Scientist: A phenylalanine on one of the target's strands meets two binder loops at once. The target is an archaeal PepSY domain-containing protein, possibly just one domain of it, and the binder is a nanobody.

Target: MDYEIKFLERDAVEKVEGDEKAKSLIDKNGLVLASAFAMITPDSSVIDRWNVNYFNAETSELTNFLVKGDDVTHIETSKRIHDTEIKPIDMSKITIPVTKILSSAMERSELEFPHETNKIFITLHHNNEYKNECWTITLFSTNLFLYKIKIDAITGKIVSSEMKHLLK

Starting nanobody: QVQLQESGGGLVQPGGSLRLSCAASGSTFLINKVGWYRQVPGKERELVATIELFSPPKFADSARGRFTISRGNAKNTVYLQMNNLKPEDTAVYYCWSQSFRFPGAQTWGQGTQVTVSS

Predicted structure:
């Protein structure tokens, strides 16, 4: 599956925090960076937008921004259902860009995932199991298999991978 | 945008069974978790059961052993099979989903009433 990355996760975070309205909301409410998401689908082989998510630990609310080009759009703020703990992402600790992360994931998948990939989900988050910033790359195949690979965002090391057949 | 529509609620006697259905439409490929919550008037919604892509189903203690959750083969549909129903299971049951795009946040259906009464 061919793809192009026009827009890095770090650039998306910088655009959110550089946008006057978004930065005011973040600062006023003490919001912390919780996750970033992008995807590649059959209809779009280009990463040109990111969903960047922030968390308010006092209210347990989550805020989603969509970053596309120079546009930062506040999509919604929603109350969190009580489940797993959300820990902030420290972008200053992350020097490896998503381009290298995705390249490593795709290289590993050629060895372990003998299926035709038609969607890729790309998530940066704090992983509670490893207590560190982590990329989760999820590959979806045309014949409904899933391949999930976790990569430590600081070291670039692959920490786990697994495959599962998605029931129809 | 994902839309959720519940069905299958109704009136049933104690010890009876019901099967709830949740039909998902829209960007269903973005769903990471899906499941069921229930709400008694005046109380907060509480977990009943969830299913996600890489983990076994999870159940609240009150549901474990009596309820099962499964995914339909032909449609983007999730089922909650409820057996050995008790009066305390009376509630509005909501289908719920969580997106890969916005972890922790939730999308809700409109709800379906389940009443367990003799």
């Amino acid at each position: 599956m061919d793809y192009e990355i026009k827009f890095l996760e770090r650039d998306a975070v910088e655009k959110v925090e550089g946008d006057e309205k978004a930065k005011s909301l973040i600062d006023k409410n003490g919001l912390v960076l919780a996750s970033a998401f992008a995807m590649i689908t059959p209809d779009s082989s280009v990463i040109d937008r990111w969903n960047v998510n922030y968390f308010n630990a006092e209210t347990s609310e989550l805020t989603n921004f969509l970053v596309k080009g120079d546009d930062v759009t506040h999509i919604e703020t929603s109350k969190r259902i009580h489940d797993t703990e959300i820990k902030p992402i420290d972008m200053s600790k992350i020097t490896i860009p998503v381009t290298k992360i995705l390249s490593s994931a795709m290289e590993r998948s050629e060895l372990e995932f003998p299926h035709e990939t038609n969607k890729i989900f790309i998530t940066l988050h704090h992983n509670n199991e490893y207590k560190n910033e982590c990329w989760t790359i999820t590959l979806f195949s045309t014949n409904l298999f899933l391949y999930k690979i976790k990569i430590d965002a600081i070291t670039g090391k692959i920490v786990s991978s697994e495959m599962k057949h998605l029931l129809k | 945008q994902v839309q959720l529509q519940e069905s299958g609620g109704g009136l049933v006697q104690p010890g009876g069974s019901l099967r709830l259905s949740c039909a998902a439409s829209g960007s269903t490929f973005l769903i990471n978790k899906v499941g069921w919550y229930r709400q008694v008037p005046g109380k907060e919604r509480e977990l009943v059961a969830t299913i996600e892509l890489f983990s076994p189903p999870k159940f609240a203690d009150s549901a474990r052993g009596r309820f099962t959750i499964s995914r339909g083969n032909a449609k983007n549909t999730v089922y909650l099979q409820m057996n050995n129903l008790k009066p305390e299971d009376t509630a509005v049951y909501y289908c719920w989903s969580q997106s890969f795009r916005f972890p922790g946040a939730q999308t809700w259906g409109q709800g379906t009433q389940v009443t367990v009464s003799s």

How do they fit together?

Colleague: That residue is the target's Phe37, touched by CDR1 and CDR3. CDR2 lies against target Leu146 and Lys164, and the framework meets target Ile81 in a loop. Numbering runs sequentially along each chain, not by an antibody scheme. Every structure and outcome here is a computed estimate, not a measurement.

Scientist: Each round changes the best design so far and is compared with it. Say whether Phe29 to Ile, Phe100 to Gln and Phe102 to Tyr raise predicted binding.

Colleague: They don't; they lower it sharply. Originally, Phe29 in CDR1 rests on target Met39, Lys119 and Phe121. In CDR3, Phe100 sits among target Phe37, Phe121 and Phe140, while Phe102 spans target Asn53, Leu62 to Asn64, Glu76 and Ser78. With all three replaced, no reliable binding arrangement emerges.

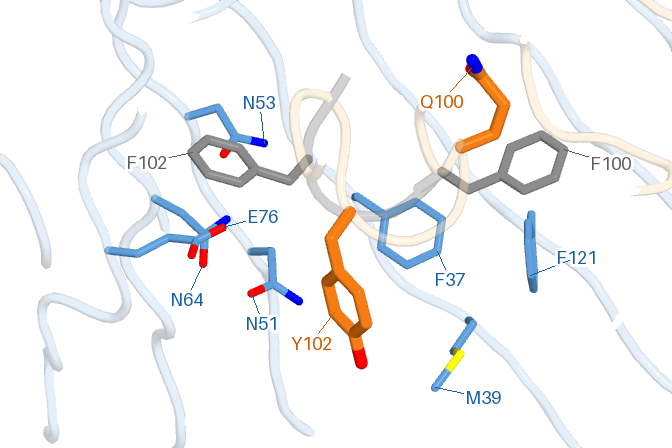
Phe102 to Tyr and Phe100 to Gln near target Phe37, Asn64 and Phe121, with old side chains gray, new ones orange and target residues blue. Throughout, dashed lines are the polar contacts of just the one model drawn; the discussion ignores those that don't recur across predictions.

Scientist: Do Phe29 to Asn, Arg101 to Lys and Ala105 to Phe do anything to binding at all?

Colleague: Yes, they're predicted to weaken it. Asn29 only grazes target Lys119 and Phe121. In CDR3, Lys101 keeps target Phe37 but loses arginine's contact with Asn51 and backbone hydrogen bond to Asn53. Phe105 gains packing on target Leu62, Asn64 and Glu76, apparently too little to compensate.

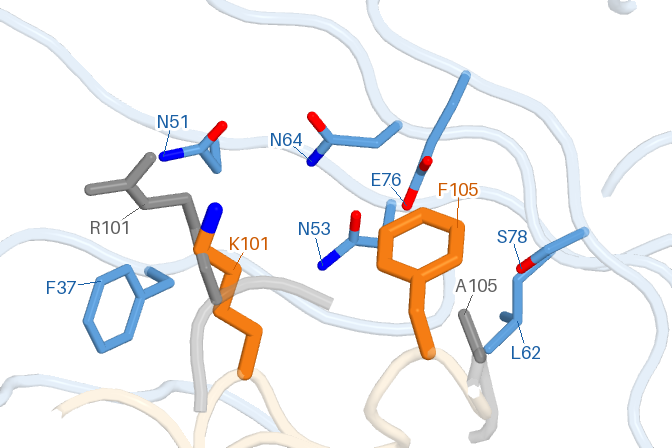
Arg101 to Lys and Ala105 to Phe, with target Phe37, Asn51, Leu62 and Glu76.

Scientist: Leu53 to Ser and Phe100 to Leu: keep or toss, binding-wise?

Colleague: Toss; predicted binding worsens greatly. Leu53 in CDR2 normally lies against target Phe140 and Leu146. Both changes take away hydrophobic surface, which may explain why the nanobody finds no convincing placement.

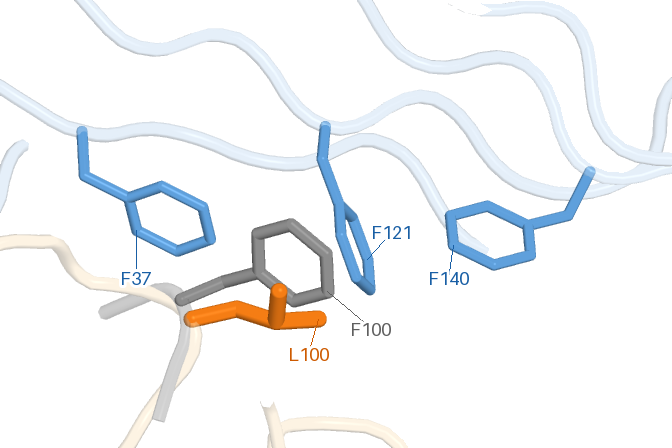
Phe100 to Leu, with target Phe37, Phe121 and Phe140.

Scientist: Up, down, or flat: binding after Phe29 to Leu and Arg101 to Tyr?

Colleague: Down, in the prediction. Leu29 retains only target Lys119, and Tyr101 only target Phe37. The nanobody shifts, and its Phe102 leaves target Asn53, Leu62 and Thr63, so the disturbance reaches beyond the changed positions.

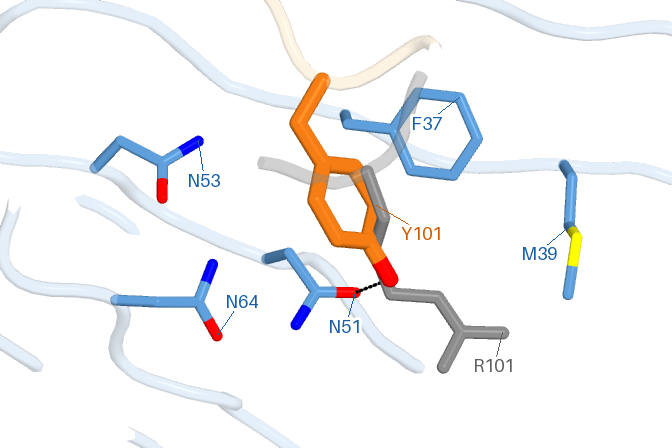
Arg101 to Tyr, with target Phe37, Asn51 and Asn53.

Scientist: Say whether Phe100 to Met and Phe102 to Ser raise binding.

Colleague: They don't; it's predicted to fall steeply, with no dependable structure for the complex. Methionine is hydrophobic but has no flat face for the target's phenylalanines, and serine is probably too small to cover what Phe102 does.

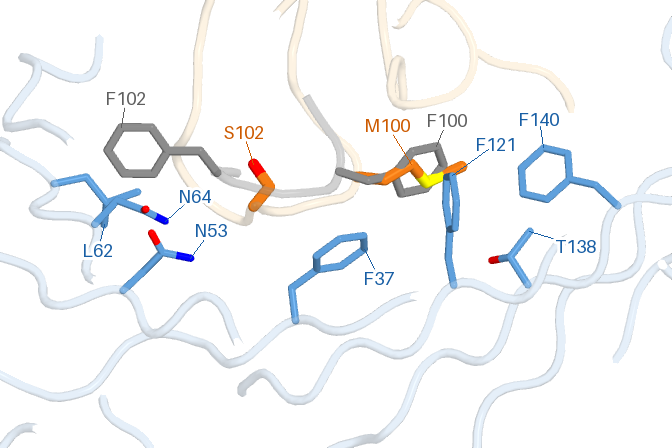
Phe102 to Ser and Phe100 to Met, with target Phe37, Leu62, Phe121 and Phe140.

Scientist: Do Phe100 to Trp and Phe102 to Tyr affect binding at all?

Colleague: Yes, they weaken modelled binding. Trp100 keeps target Phe121 and Phe140 and adds Thr138, but loses Phe37. Tyr102 packs only against target Asn51 and Asn64. Both remain aromatic, so I infer that size and shape matter too.

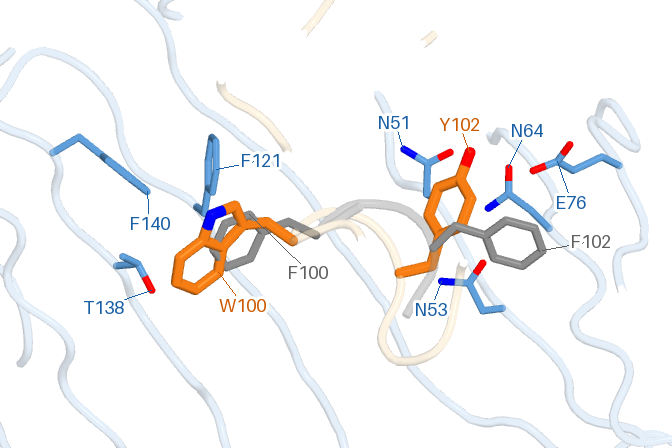
Phe102 to Tyr and Phe100 to Trp, with target Asn64, Phe121, Thr138 and Phe140.

Scientist: Leu53 to Ile and Gln98 to Glu: keep or toss?

Colleague: Keep; predicted binding improves, making this the best design so far. Ile53 trades target Phe140 for Leu166, retaining Leu146 and the backbone hydrogen bond to Lys164. Its branched shape may suit those leucines. Position 98 in CDR3 has no lasting target contact before or after, but it could act indirectly, so neither change gets sole credit.

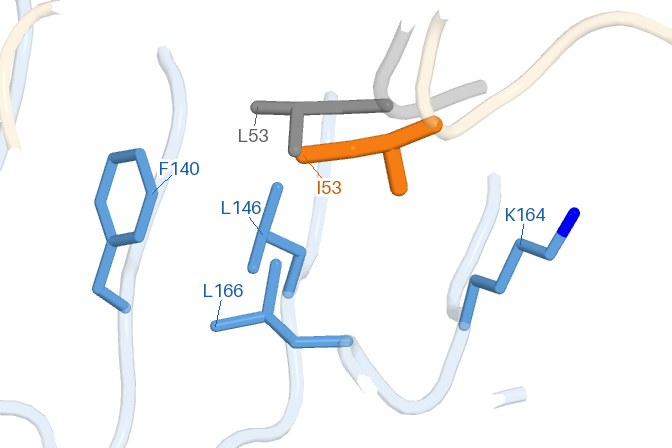
Leu53 to Ile, with target Phe140, Leu146, Lys164 and Leu166.

Scientist: Up, down, or flat after Phe54 to Tyr, Pro103 to Tyr and Gly104 to Ala?

Colleague: Far down, as modelled. In CDR2, Tyr54 keeps target Leu146 and Lys164 but loses Lys148 and Glu162. In CDR3, previously light contacts become firmer: Tyr103 meets target Ser35 and His125, and Ala104 meets target Arg80. However, binder Leu30 and Phe100 both lose target Phe37, suggesting a poor trade of central packing for peripheral contacts.

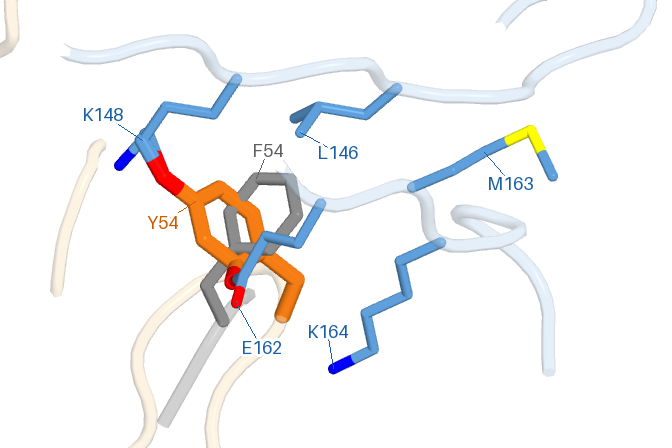
Phe54 to Tyr, with target Leu146, Lys148, Glu162 and Lys164.

Scientist: Say whether Phe29 to Trp and Gly104 to Ala raise binding.

Colleague: They don't; they lower it greatly in the prediction. Trp29 keeps phenylalanine's partners, and Ala104 settles against target Leu62 and Arg80. Yet binder Leu30 and Phe100 again lose target Phe37. The added bulk may push the loops out of position.

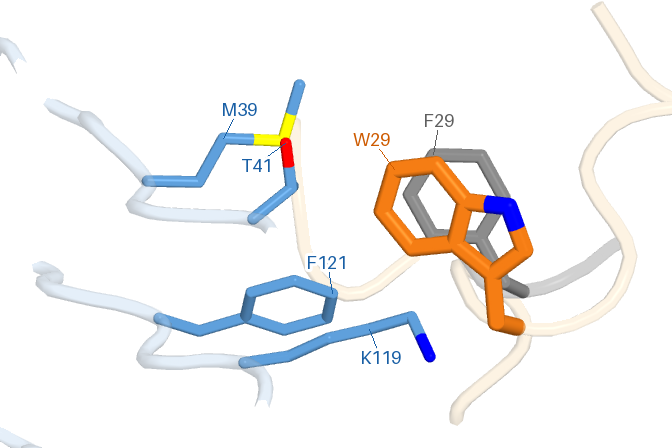
Phe29 to Trp, with target Met39, Lys119 and Phe121.

Scientist: Do Phe54 to Tyr and Arg101 to Phe do anything to binding?

Colleague: Yes, they're expected to weaken it considerably. Phe101 preserves arginine's contacts, while Tyr54 swaps target Glu162 for Leu166. Next door, binder Ile53 loses target Leu146 and its hydrogen bond to Lys164. Tyrosine's hydroxyl may fit poorly here, though it isn't tested alone.

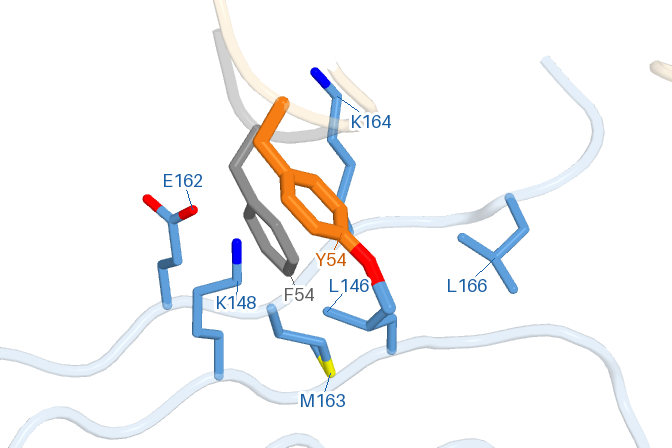
Phe54 to Tyr, with target Leu146, Glu162, Lys164 and Leu166.

Scientist: Arg101 to Lys, Ala105 to Gly and Gln106 to Gly: keep or toss?

Colleague: Keep; computed binding improves, and this becomes the best design so far. Lys101 retains arginine's contacts and adds a backbone hydrogen bond to target Asn64. Gly105 still only brushes the target. Position 106 gives up its hydrogen bond to target Ile81, but binder Gly104 now bonds to Ile81 backbone to backbone, and binder Trp96 packs against it. The glycines may let CDR3 settle closer. Lys101 also appears in an earlier losing combination, so its value may depend on context.

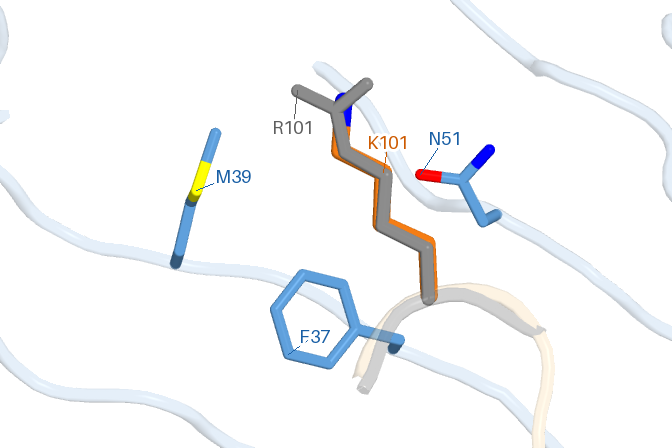
Arg101 to Lys, with target Phe37, Met39 and Asn51.

Scientist: Up, down, or flat after Phe102 to Tyr and Gly104 to Ser?

Colleague: Sharply down, by prediction. Tyr102 gains hydrogen bonds to target Asn64 and Glu76 but stops packing on Leu62 and Thr63. Ser104 touches target Ile86 and loses the backbone bond to Ile81. Binder Lys101 also loses its bond to target Asn64. The new hydrogen bonds apparently don't repay those losses.

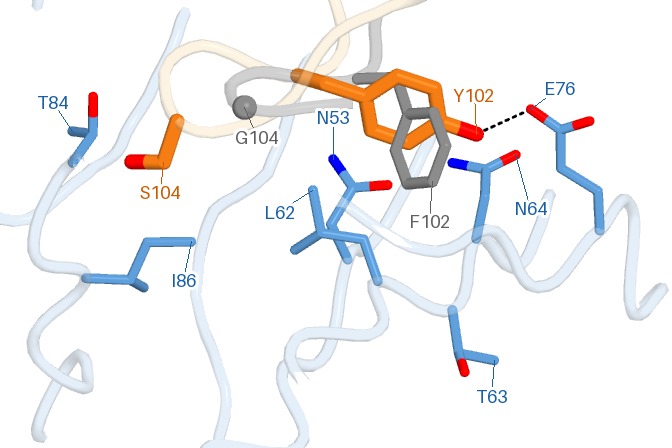
Phe102 to Tyr and Gly104 to Ser, with target Leu62, Asn64, Glu76 and Ile86.

Scientist: Say whether Phe29 to Gln, Leu30 to Val and Phe102 to Tyr raise binding.

Colleague: They don't; modelled binding drops a long way. Gln29 merely skims phenylalanine's partners. Val30 leaves leucine's place on target Phe37, Met39 and Phe121 for Phe140 and Leu166. Tyr102 again bonds to target Glu76 while losing Leu62 and Thr63. CDR1 seems to lose its hydrophobic footing.

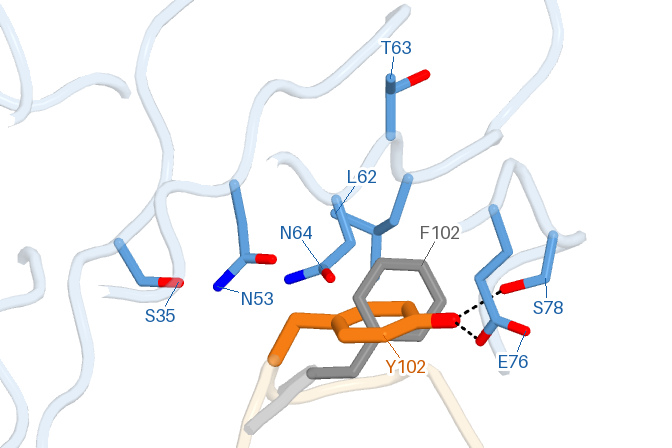
Phe102 to Tyr, with target Asn53, Leu62, Thr63, Asn64 and Glu76.

Scientist: Do Phe54 to Leu and Phe100 to Asn move binding at all?

Colleague: Yes, they weaken it greatly in the prediction. Leu54 keeps most of its partners, losing target Met163. Asn100 holds only target Phe121. Binder Ile31 moves onto target Phe121 and Phe140, while binder Phe29 loses its packing. A small polar residue probably can't fill that aromatic patch, leaving CDR1 to rearrange.

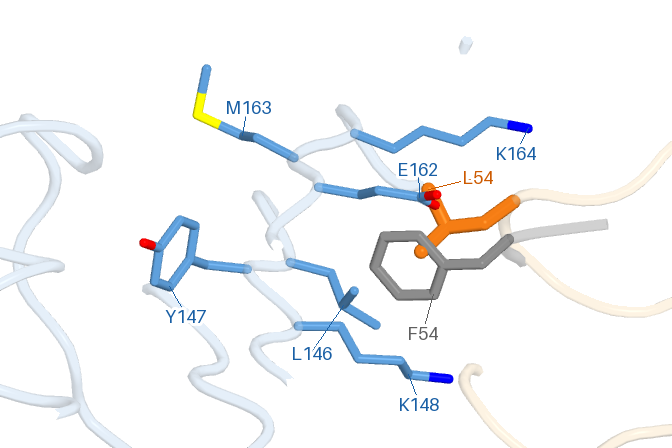
Phe54 to Leu, with target Leu146, Lys148, Glu162, Met163 and Lys164.

Scientist: Trp96 to Met, Gly104 to Ala and Gly106 to Tyr: keep or toss?

Colleague: Toss; predicted binding is much worse. Met96 loses tryptophan's contact with target Ile81, and Ala104 trades the backbone bond there for packing on Arg80. Tyr106 reaches target Arg80 and Ile81 and bonds to Ser78, but that seems not to replace the original fit.

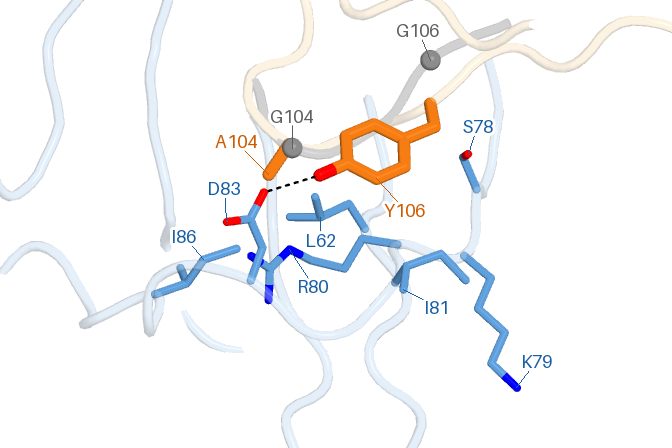
Gly104 to Ala and Gly106 to Tyr, with target Ser78, Arg80 and Ile81.

Scientist: Up, down, or flat after Phe100 to Glu and Pro103 to Leu?

Colleague: Far down, as computed. Glu100 keeps only target Phe37, and Leu103 reaches target Thr123 and His125, beyond proline's light contacts. Binder Phe29 again loses its packing. Placing a charge among phenylalanines is probably costly, and removing proline may loosen the loop.

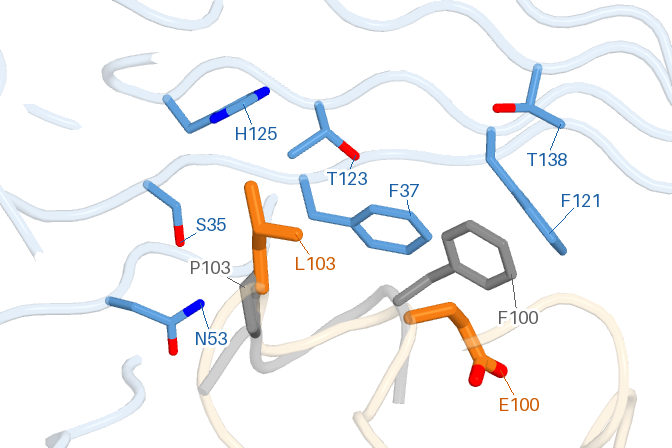
Pro103 to Leu and Phe100 to Glu, with target Phe37, Phe121, Thr123 and His125.

Scientist: Say whether Gly104 to Phe and Gly106 to Leu raise binding.

Colleague: They don't; they're predicted to lower it substantially. Phe104 packs against target Ile86 and His125, and Leu106 against target Arg80 and Ile81. But the backbone bonds from position 104 to target Ile81 and from Lys101 to target Asn64 disappear. The loop may need glycine's small size and flexibility.

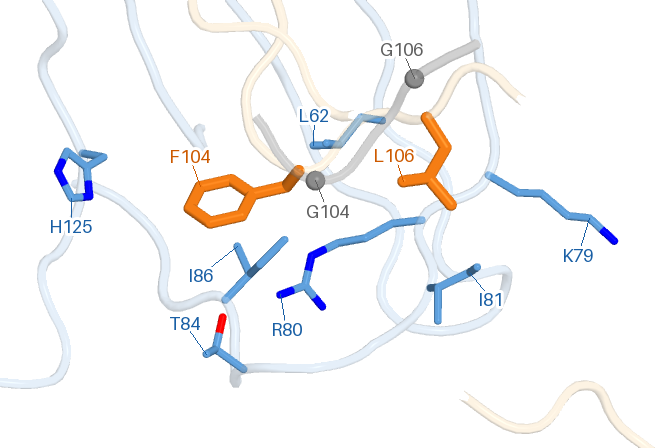
Gly104 to Phe and Gly106 to Leu, with target Arg80, Ile81, Ile86 and His125.

Scientist: Do Lys101 to Ala and Phe102 to Leu do anything to binding?

Colleague: Yes, they weaken predicted binding. Ala101 keeps target Phe37 and the bond to Asn53, but loses Asn51 and the bond to Asn64. Leu102 retains only target Asn53. These smaller side chains probably cover too little of the strands.

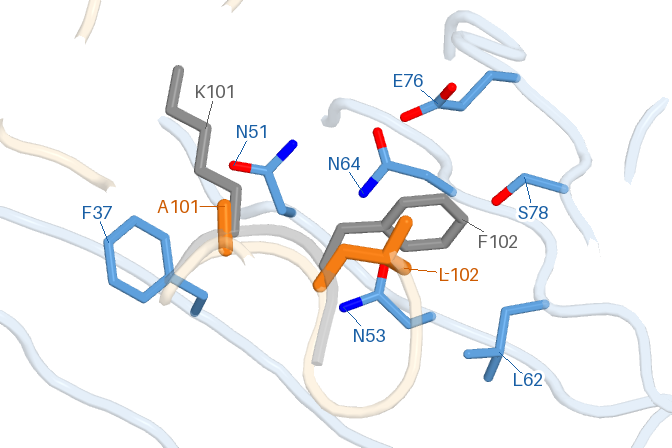
Phe102 to Leu and Lys101 to Ala, with target Phe37, Asn51, Asn53 and Asn64.

Scientist: Which design comes out best overall?

Colleague: The one carrying Leu53 to Ile, Gln98 to Glu, Arg101 to Lys, Ala105 to Gly and Gln106 to Gly. Its predicted binding is far better than the start's, with moderate confidence in the interface.

Final nanobody: QVQLQESGGGLVQPGGSLRLSCAASGSTFLINKVGWYRQVPGKERELVATIEIFSPPKFADSARGRFTISRGNAKNTVYLQMNNLKPEDTAVYYCWSESFKFPGGGTWGQGTQVTVSS

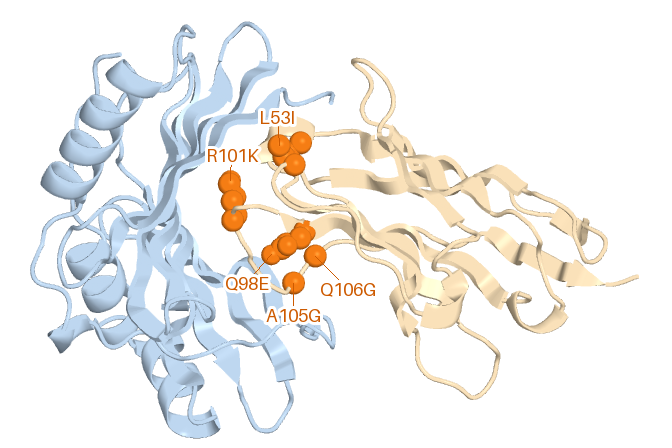
The whole final complex, with the target pale blue, the binder pale orange and side chains that differ from the start as orange spheres.

Scientist: What does this target want from a binder?

Colleague: The predictions favor hydrophobic packing across its strands. Binder Phe100 sits among target Phe37, Phe121 and Phe140, with Phe29 and Leu30 covering target Met39 and Phe121. Binder Phe102 spans the surface around target Leu62 and Asn64. In CDR2, Ile53 meets target Leu146 and Leu166, while Phe54 lies across target Leu146, Lys148 and Lys164.

They also favor a close CDR3 backbone, with Lys101 bonding to target Asn53 and Asn64, and glycines at 104 to 106. Binder Gly104 bonds to target Ile81, which binder Tyr37, Trp96 and Trp108 pack around.

The changes come in groups, so individual effects remain inferences. Still, the predictions argue against polar or smaller replacements for the phenylalanines, against even tyrosine or tryptophan where tried in their place, and against any side chain at 104. Extra contacts at the edge don't appear worth losing the central packing or those backbone bonds.